The target was an XRE family transcriptional regulator from Streptomycetaceae.

Target sequence: MTALPDDRELLKMAQRGMTHEEIGNLYGVTKQAVNKRLRALGYSSKPIARAVAELLPWDVEKEHRKALRYVNLRYWMRMQLGDEEVPAVRQRDGRNYAYLLAVKEVVLDYDAATGWSEVPRQPSDGRLAIRWPADAPEPSEEARKALELPEV

Starting minibinder sequence: SKLERIIKELIPMIIGVLPHLLSQIAKAIEAGGNVSEEEAQAIKDDMIMLGDLISTLYPTVMKYIEEKRKKQ

Folding the sequences together gives this model.
Amino acid sequence: MTALPDDRELLKMAQRGMTHEEIGNLYGVTKQAVNKRLRALGYSSKPIARAVAELLPWDVEKEHRKALRYVNLRYWMRMQLGDEEVPAVRQRDGRNYAYLLAVKEVVLDYDAATGWSEVPRQPSDGRLAIRWPADAPEPSEEARKALELPEV
Amino acid sequence: SKLERIIKELIPMIIGVLPHLLSQIAKAIEAGGNVSEEEAQAIKDDMIMLGDLISTLYPTVMKYIEEKRKKQ
């Protein structure tokens, strides 16, 4: 009688980054119905907000975490991973920032001593929004998805 | 052209930021400047974003105009 799939399949869809609206559209129900079902299963999109910082290769100093570029980068990442709780104004800011990085042909770079900077893109950056440190493990597939810039 | 596409994308981005910023400023004026730190930061953030959009738009438009002059 339910229009939605079983609990395991529903959780897999949400965990893969499908928005509640996308799931609802697939099964012909409202996103509110999807959200209600997921809440009953204990799922919350707040882990996506925390998870995006963990996808990044930097240990960002406390005093550098408020920088607008870093804040907007994380909003872009959350949207790329399907976080429905990003406010509309912040969605605008994240999209604008990601597009500006692409048009200006720069990546965001971080150094613990000096903070944030935007540096010219290099071929090794690929489609990433950031300069990935050479001495860090390669980005996960989830990090690559979250950090992918829009087409220009 | 690629430059034309970029210009067409940047214009609505600026149009989207400007009314929100002006509304925030109008609300701050109505409150007699009695705004929270969060409200002041939001105005600053919108001004910075607007500045970055405009500083990107200007050279893009100038490159577009230059390219059209060379083709004539």

Every structure and binding outcome here is a prediction from a modeled interface, and none was measured.

The predicted binding outcome for Asp45Asn, compared with the starting design, was a gain. This residue in the binder's second helix rested against target Leu68 both before and after. Swapping a carboxylate for an amide removed a charge while keeping the shape, which may have suited a hydrophobic neighbor, though the contacts alone did not explain the gain. This mutant became the baseline.

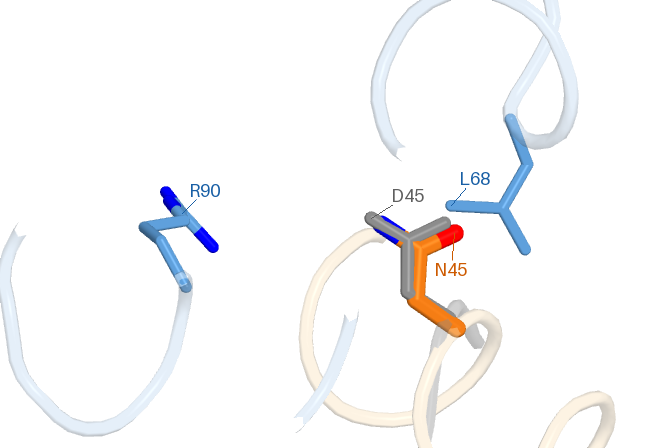
Asp45Asn beside target Leu68 and Arg90, with the old side chain in gray, the new one in orange and target residues in blue. Here and below, any dashes link polar atoms that lie close in one sampled model; the description keeps to bonds found in a majority of the models.

Our model suggested that Gly16Pro greatly hindered recognition of the target. In the first helix, glycine had only grazed target Arg92. Proline pressed against it, but binder Ile6 lost contact with target Val152. Proline restricts the backbone and cannot donate a helical hydrogen bond, so it may have distorted the helix in this particular sequence. The baseline was kept.

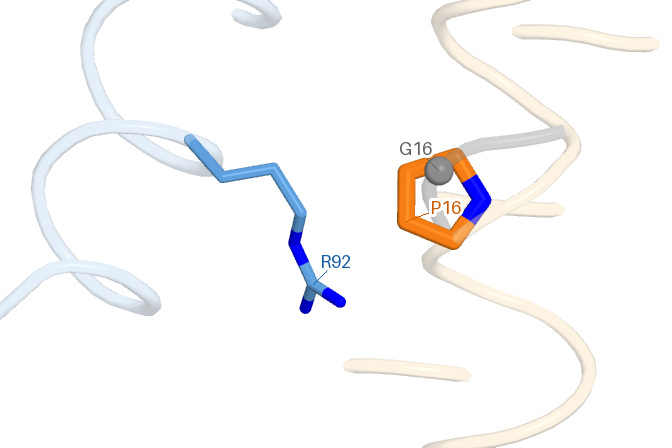
Gly16Pro next to target Arg92.

Introduced into the binder, Pro19Thr + Ile48Thr gave an improved predicted affinity. Position 19, in the first helix, had no lasting target contact in either form, while Thr48, in the second, took over isoleucine's contact with target Leu68. Removing a proline may have steadied the helix, and threonine kept a branched shape at 48, but neither mutation could be credited alone. Both were carried forward.

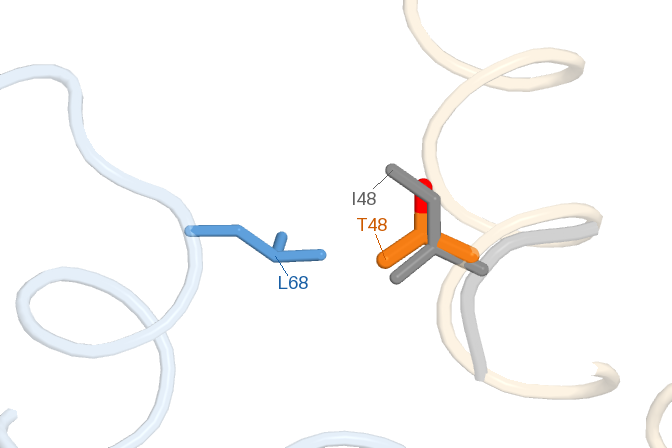
Ile48Thr against target Leu68.

The Leu10Phe + Asn45Val mutant was computed to be a far worse binder than the baseline. Leu10 had packed against target Tyr99, and phenylalanine also reached Leu100 and Val103. Val45 stayed on target Leu68. Binder Thr56 and Thr60 picked up target Lys104 and Val103, respectively, but binder Ile6 lost Val103 and Met49 lost Tyr97. The ring may have crowded its neighbors, or valine may have been a poor substitute for the amide. Neither was retained.

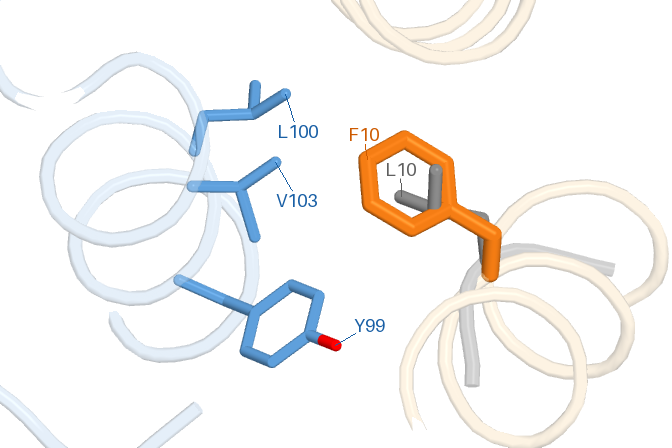
Leu10Phe with target Tyr99, Leu100 and Val103.

For Met13Tyr, the predicted verdict was a severely impaired binder. Methionine had lain against target Asn96 and Tyr99, whereas the mutant could not be placed on the target with confidence. A rigid aromatic ring was plausibly too bulky for this spot on the first helix, but without a reliable structure that remained an inference. Methionine stayed.

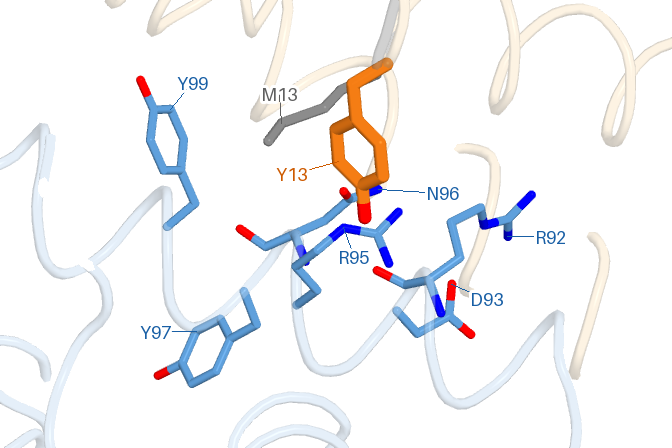
Met13Tyr laid onto the earlier design's pose, among target Arg92, Asp93, Arg95, Asn96, Tyr97 and Tyr99.

The modeled outcome for Ile6Val + Asp52Ser + Leu53Pro was a large loss. Val6 still met target Val103, Ser52 only brushed Leu100 and Lys104, and Pro53 remained against Leu100. Binder Met13 gained target Leu100, but binder Leu10 lost Tyr99, and Met49 lost Asn96 and Tyr97. A proline within the second helix was a natural suspect, although the shorter side chain at 6 or the serine could have contributed. The baseline stood.

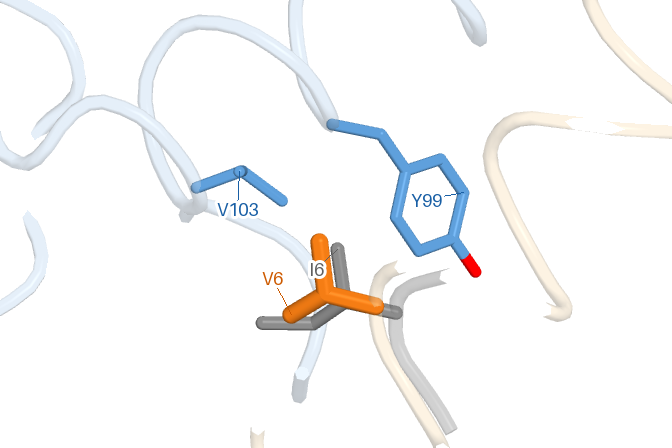
Ile6Val near target Tyr99 and Val103.

Our model suggested that His20Ile + Leu53Phe strongly hindered recognition. Histidine had rested on target Val89, while isoleucine gave that up and merely skimmed Arg92. Phe53 kept target Leu100 and added Asn96, which binder Met13 no longer touched. Binder Glu9 gained a hydrogen bond to target Tyr99, and Thr56 reached Lys104. These additions apparently did not offset the missing Val89 contact, crowding by the ring, or both. The pair was dropped.

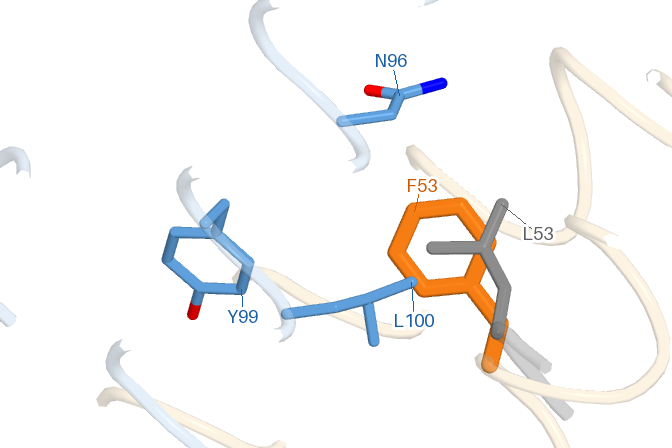
Leu53Phe with target Asn96, Tyr99 and Leu100.

Introducing Glu9Arg + Met13Leu + Pro59Asp improved the predicted affinity. Like glutamate, Arg9 lay against target Tyr99, but it also formed a hydrogen bond to the backbone of Glu151 in a target loop. Arginine suits such a job, with a long stem for packing and a tip that donates hydrogen bonds. Leu13 kept target Tyr99 while releasing Asn96. Position 59 had no stable target contact either way, though losing proline may have helped the second helix. The new bond was an appealing explanation, but was not tested alone. All three mutations entered the baseline.

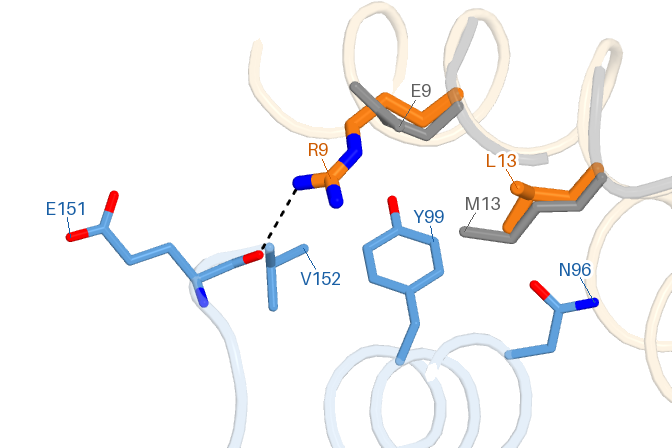
Met13Leu and Glu9Arg with target Asn96, Tyr99, Glu151 and Val152.

On this baseline, the Gly16Pro mutant was predicted to be about as good a binder as its parent. Where glycine had grazed target Arg92, the backbone of Pro16 now accepted a hydrogen bond from it, while binder Met49 lost target Tyr97. The same mutation had been very costly earlier, so its effect depended on the surrounding sequence. Perhaps the helix tolerated it once nearby Pro19 was gone. Glycine was kept.

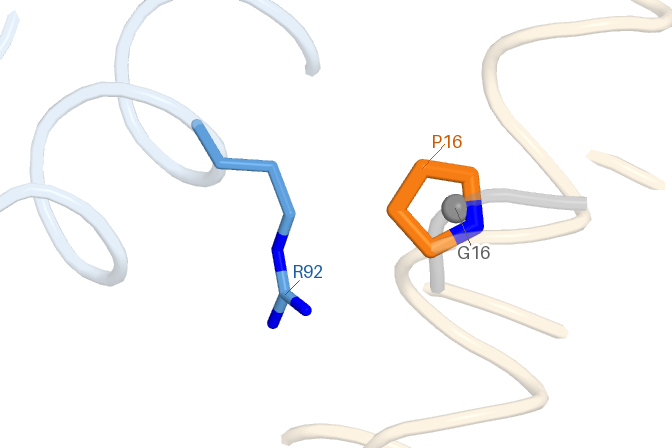
Gly16Pro beside target Arg92.

For Arg9Gln + Asn45His, the computed verdict was an impaired binder. Gln9 packed against target Tyr99 and hydrogen-bonded to it, but the bond to the Glu151 backbone disappeared. His45 maintained the contact with target Leu68. Glutamine may have been too short to reach the loop, although the larger residue at 45 could have shared the blame. Neither was adopted.

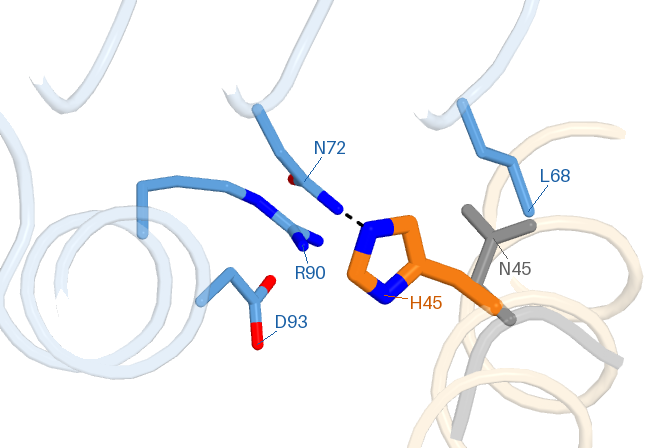
Asn45His among target Leu68, Asn72, Arg90 and Asp93.

The predicted outcome for Ile6Met + Arg9Ala was a heavy loss. Met6 kept target Val103 and Val152 and added Glu105. Ala9, however, made only glancing contact with target Tyr99 and Val152 and had no bond to Glu151. Binder Leu10 shifted from target Tyr99 to Val103, Leu13 gained Asn96, Thr56 gained Lys104, and Met49 lost Asp93. Weaker packing around target Tyr99 and the missing loop bond were likely contributors, though methionine could not be cleared. The baseline was unchanged.

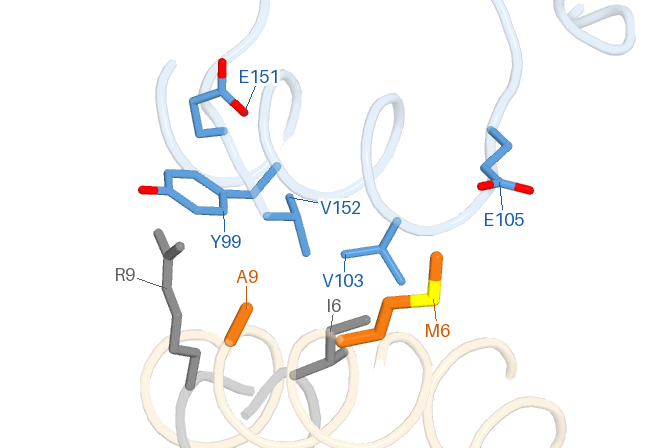
Ile6Met and Arg9Ala with target Tyr99, Val103, Glu105, Glu151 and Val152.

Our model suggested that Met47Ala had little effect on recognition. Neither residue at this second-helix position engaged the target consistently, and alanine is comfortable in helices, so there was apparently little to lose. Methionine remained in the baseline.

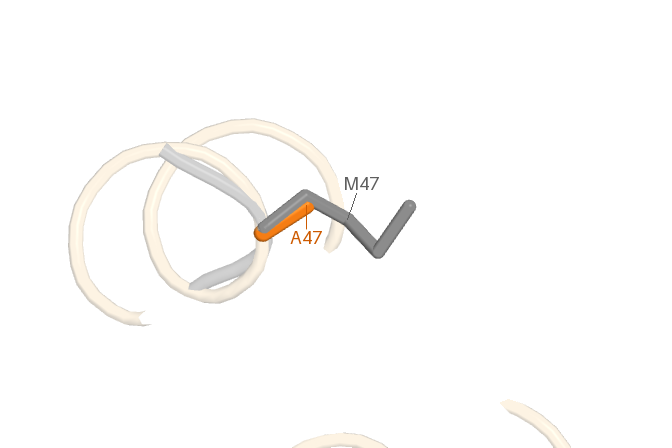
Met47Ala, with no target residue close enough to be drawn.

Introduced alone, Ile6Glu badly compromised the predicted affinity. Isoleucine had packed against target Val103 and Val152. Glu6 kept Val103 and made a backbone hydrogen bond with Tyr99, but it lost Val152, and binder Arg5 lost its hydrogen bond to the Val152 backbone. Placing a charge against hydrophobic valines was probably costly, and may have loosened the hold on the target's terminal loop. Isoleucine stayed.

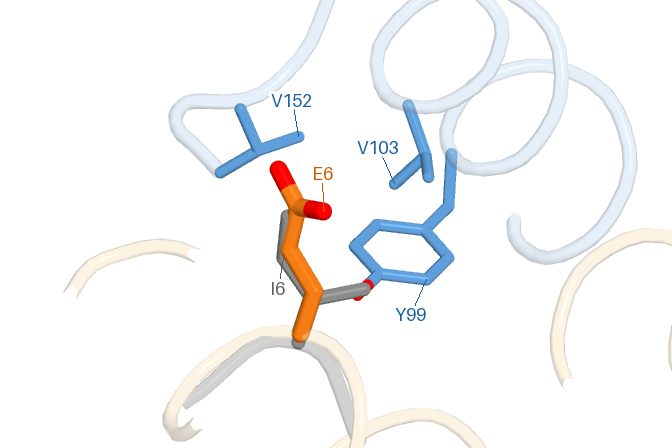
Ile6Glu with target Tyr99, Val103 and Val152.

The Arg9Ile + Thr48Val + Thr56Asp mutant was modeled as a much worse binder than the baseline, and it sat in a different pose. Ile9 packed against target Tyr99, Leu100 and Val103, without the Glu151 bond. Val48 left target Leu68, and Asp56 exchanged threonine's packing on Leu100 and Val103 for a salt bridge with Lys104. Because the whole binder had moved, these new contacts could not be read as simple additions, nor the loss assigned to one mutation. None was kept.

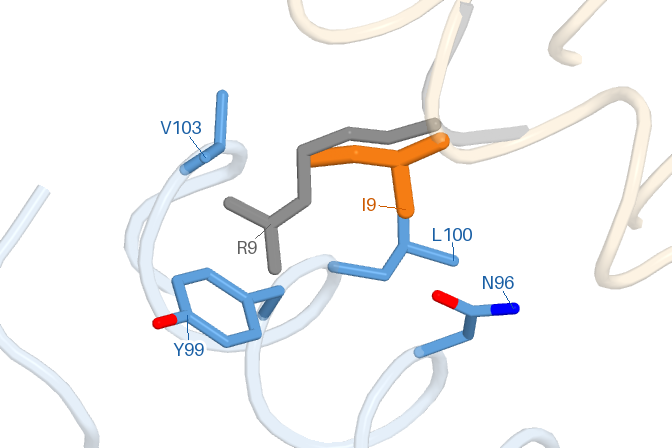
Arg9Ile, with the old binder laid onto the new pose, near target Asn96, Tyr99, Leu100 and Val103.

For Gln24Leu + Tyr64Trp, the predicted verdict was a roughly equivalent binder. These positions, one in each helix, had no persistent target contact before or after. Greater hydrophobicity apparently offered nothing away from the interface, and the baseline stood.

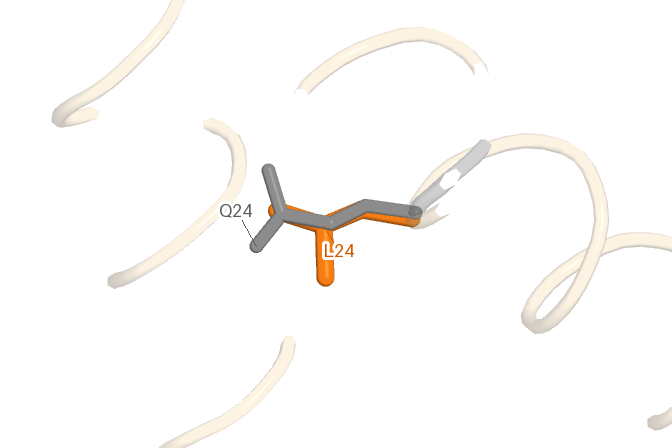
Gln24Leu, with no target residue near enough to be shown.

The computed outcome for Leu13Tyr was a large loss. Leucine had rested on target Tyr99. Tyrosine instead hydrogen-bonded to target Asn72 and packed against Asn96, Tyr97 and Leu100, in an altered binding pose. Together with Met13Tyr, this suggested that the original arrangement accommodated an aliphatic side chain here but had no room for the ring. Leucine was retained.

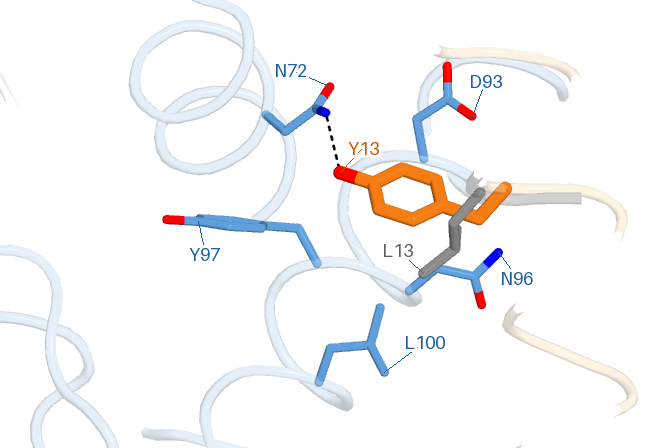
Leu13Tyr, with the old binder laid onto the new pose, among target Asn72, Asp93, Asn96, Tyr97 and Leu100.

Our model suggested that Asp52Met left recognition essentially unaffected. Both side chains only brushed target Leu100, so the more hydrophobic residue found no real packing. Binder Arg5 lost its bond to the target Val152 backbone and Met49 lost target Tyr97, implying that those contacts were not indispensable. Aspartate was kept.

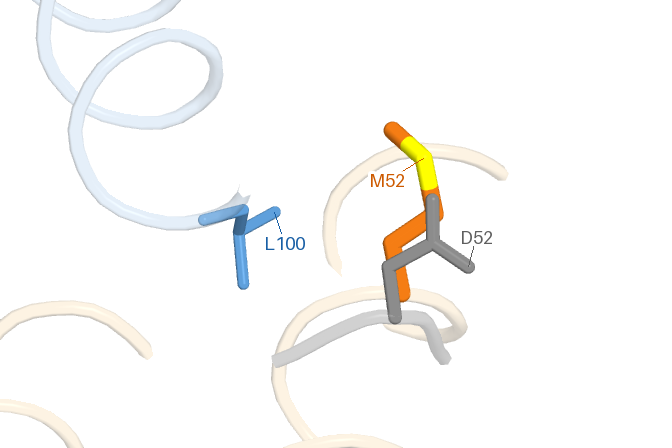
Asp52Met near target Leu100.

The best design therefore carried Glu9Arg + Met13Leu + Pro19Thr + Asp45Asn + Ile48Thr + Pro59Asp. It was predicted to bind far better than the starting design, with a confidently modeled interface.

Final sequence: SKLERIIKRLIPLIIGVLTHLLSQIAKAIEAGGNVSEEEAQAIKNDMTMLGDLISTLYDTVMKYIEEKRKKQ

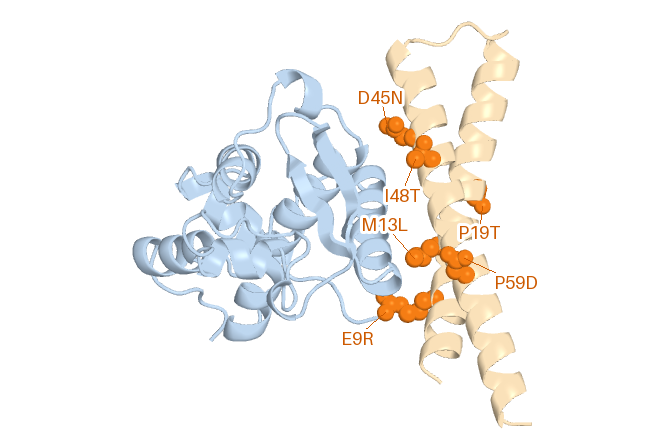
The whole final complex, with the target in pale blue, the binder in pale orange and side chains that differ from the start as orange spheres.

For this target, the predictions favored moderately sized side chains laid along the helical surface bearing Tyr99, Leu100 and Val103. On the binder's first helix, that meant a hydrophobic isoleucine at 6 against target Val103 and Val152, and leucines at 10 and 13 against Tyr99. They also favored a long hydrogen-bond donor at 9, where arginine spanned target Tyr99 and the Glu151 backbone. Every mutant replacing that arginine fared worse, though each carried other mutations. Binder Val17 and His20 extended the interface to target Arg92 and Val89.

On the second helix, the predictions favored neutral, polar Asn45 and Thr48 beside target Leu68, with Leu53 and Thr56 covering Leu100. Binder Met49 lay against target Asp93, Asn96 and Tyr97, and Asp46 formed a salt bridge with Arg92 despite the nearby like charge of Asp93, but neither position was varied.

The clearest things to avoid were a negative charge at binder position 6 and tyrosine at 13. Phenylalanine at 10 or 53 and proline at 53 were also suspect, though seen only in combinations, and proline at 16 was at best neutral. Changes at 24, 47 and 64, or methionine at 52, offered no predicted benefit. Extra contacts repeatedly failed to improve predicted binding when they came with lost packing or a shifted pose.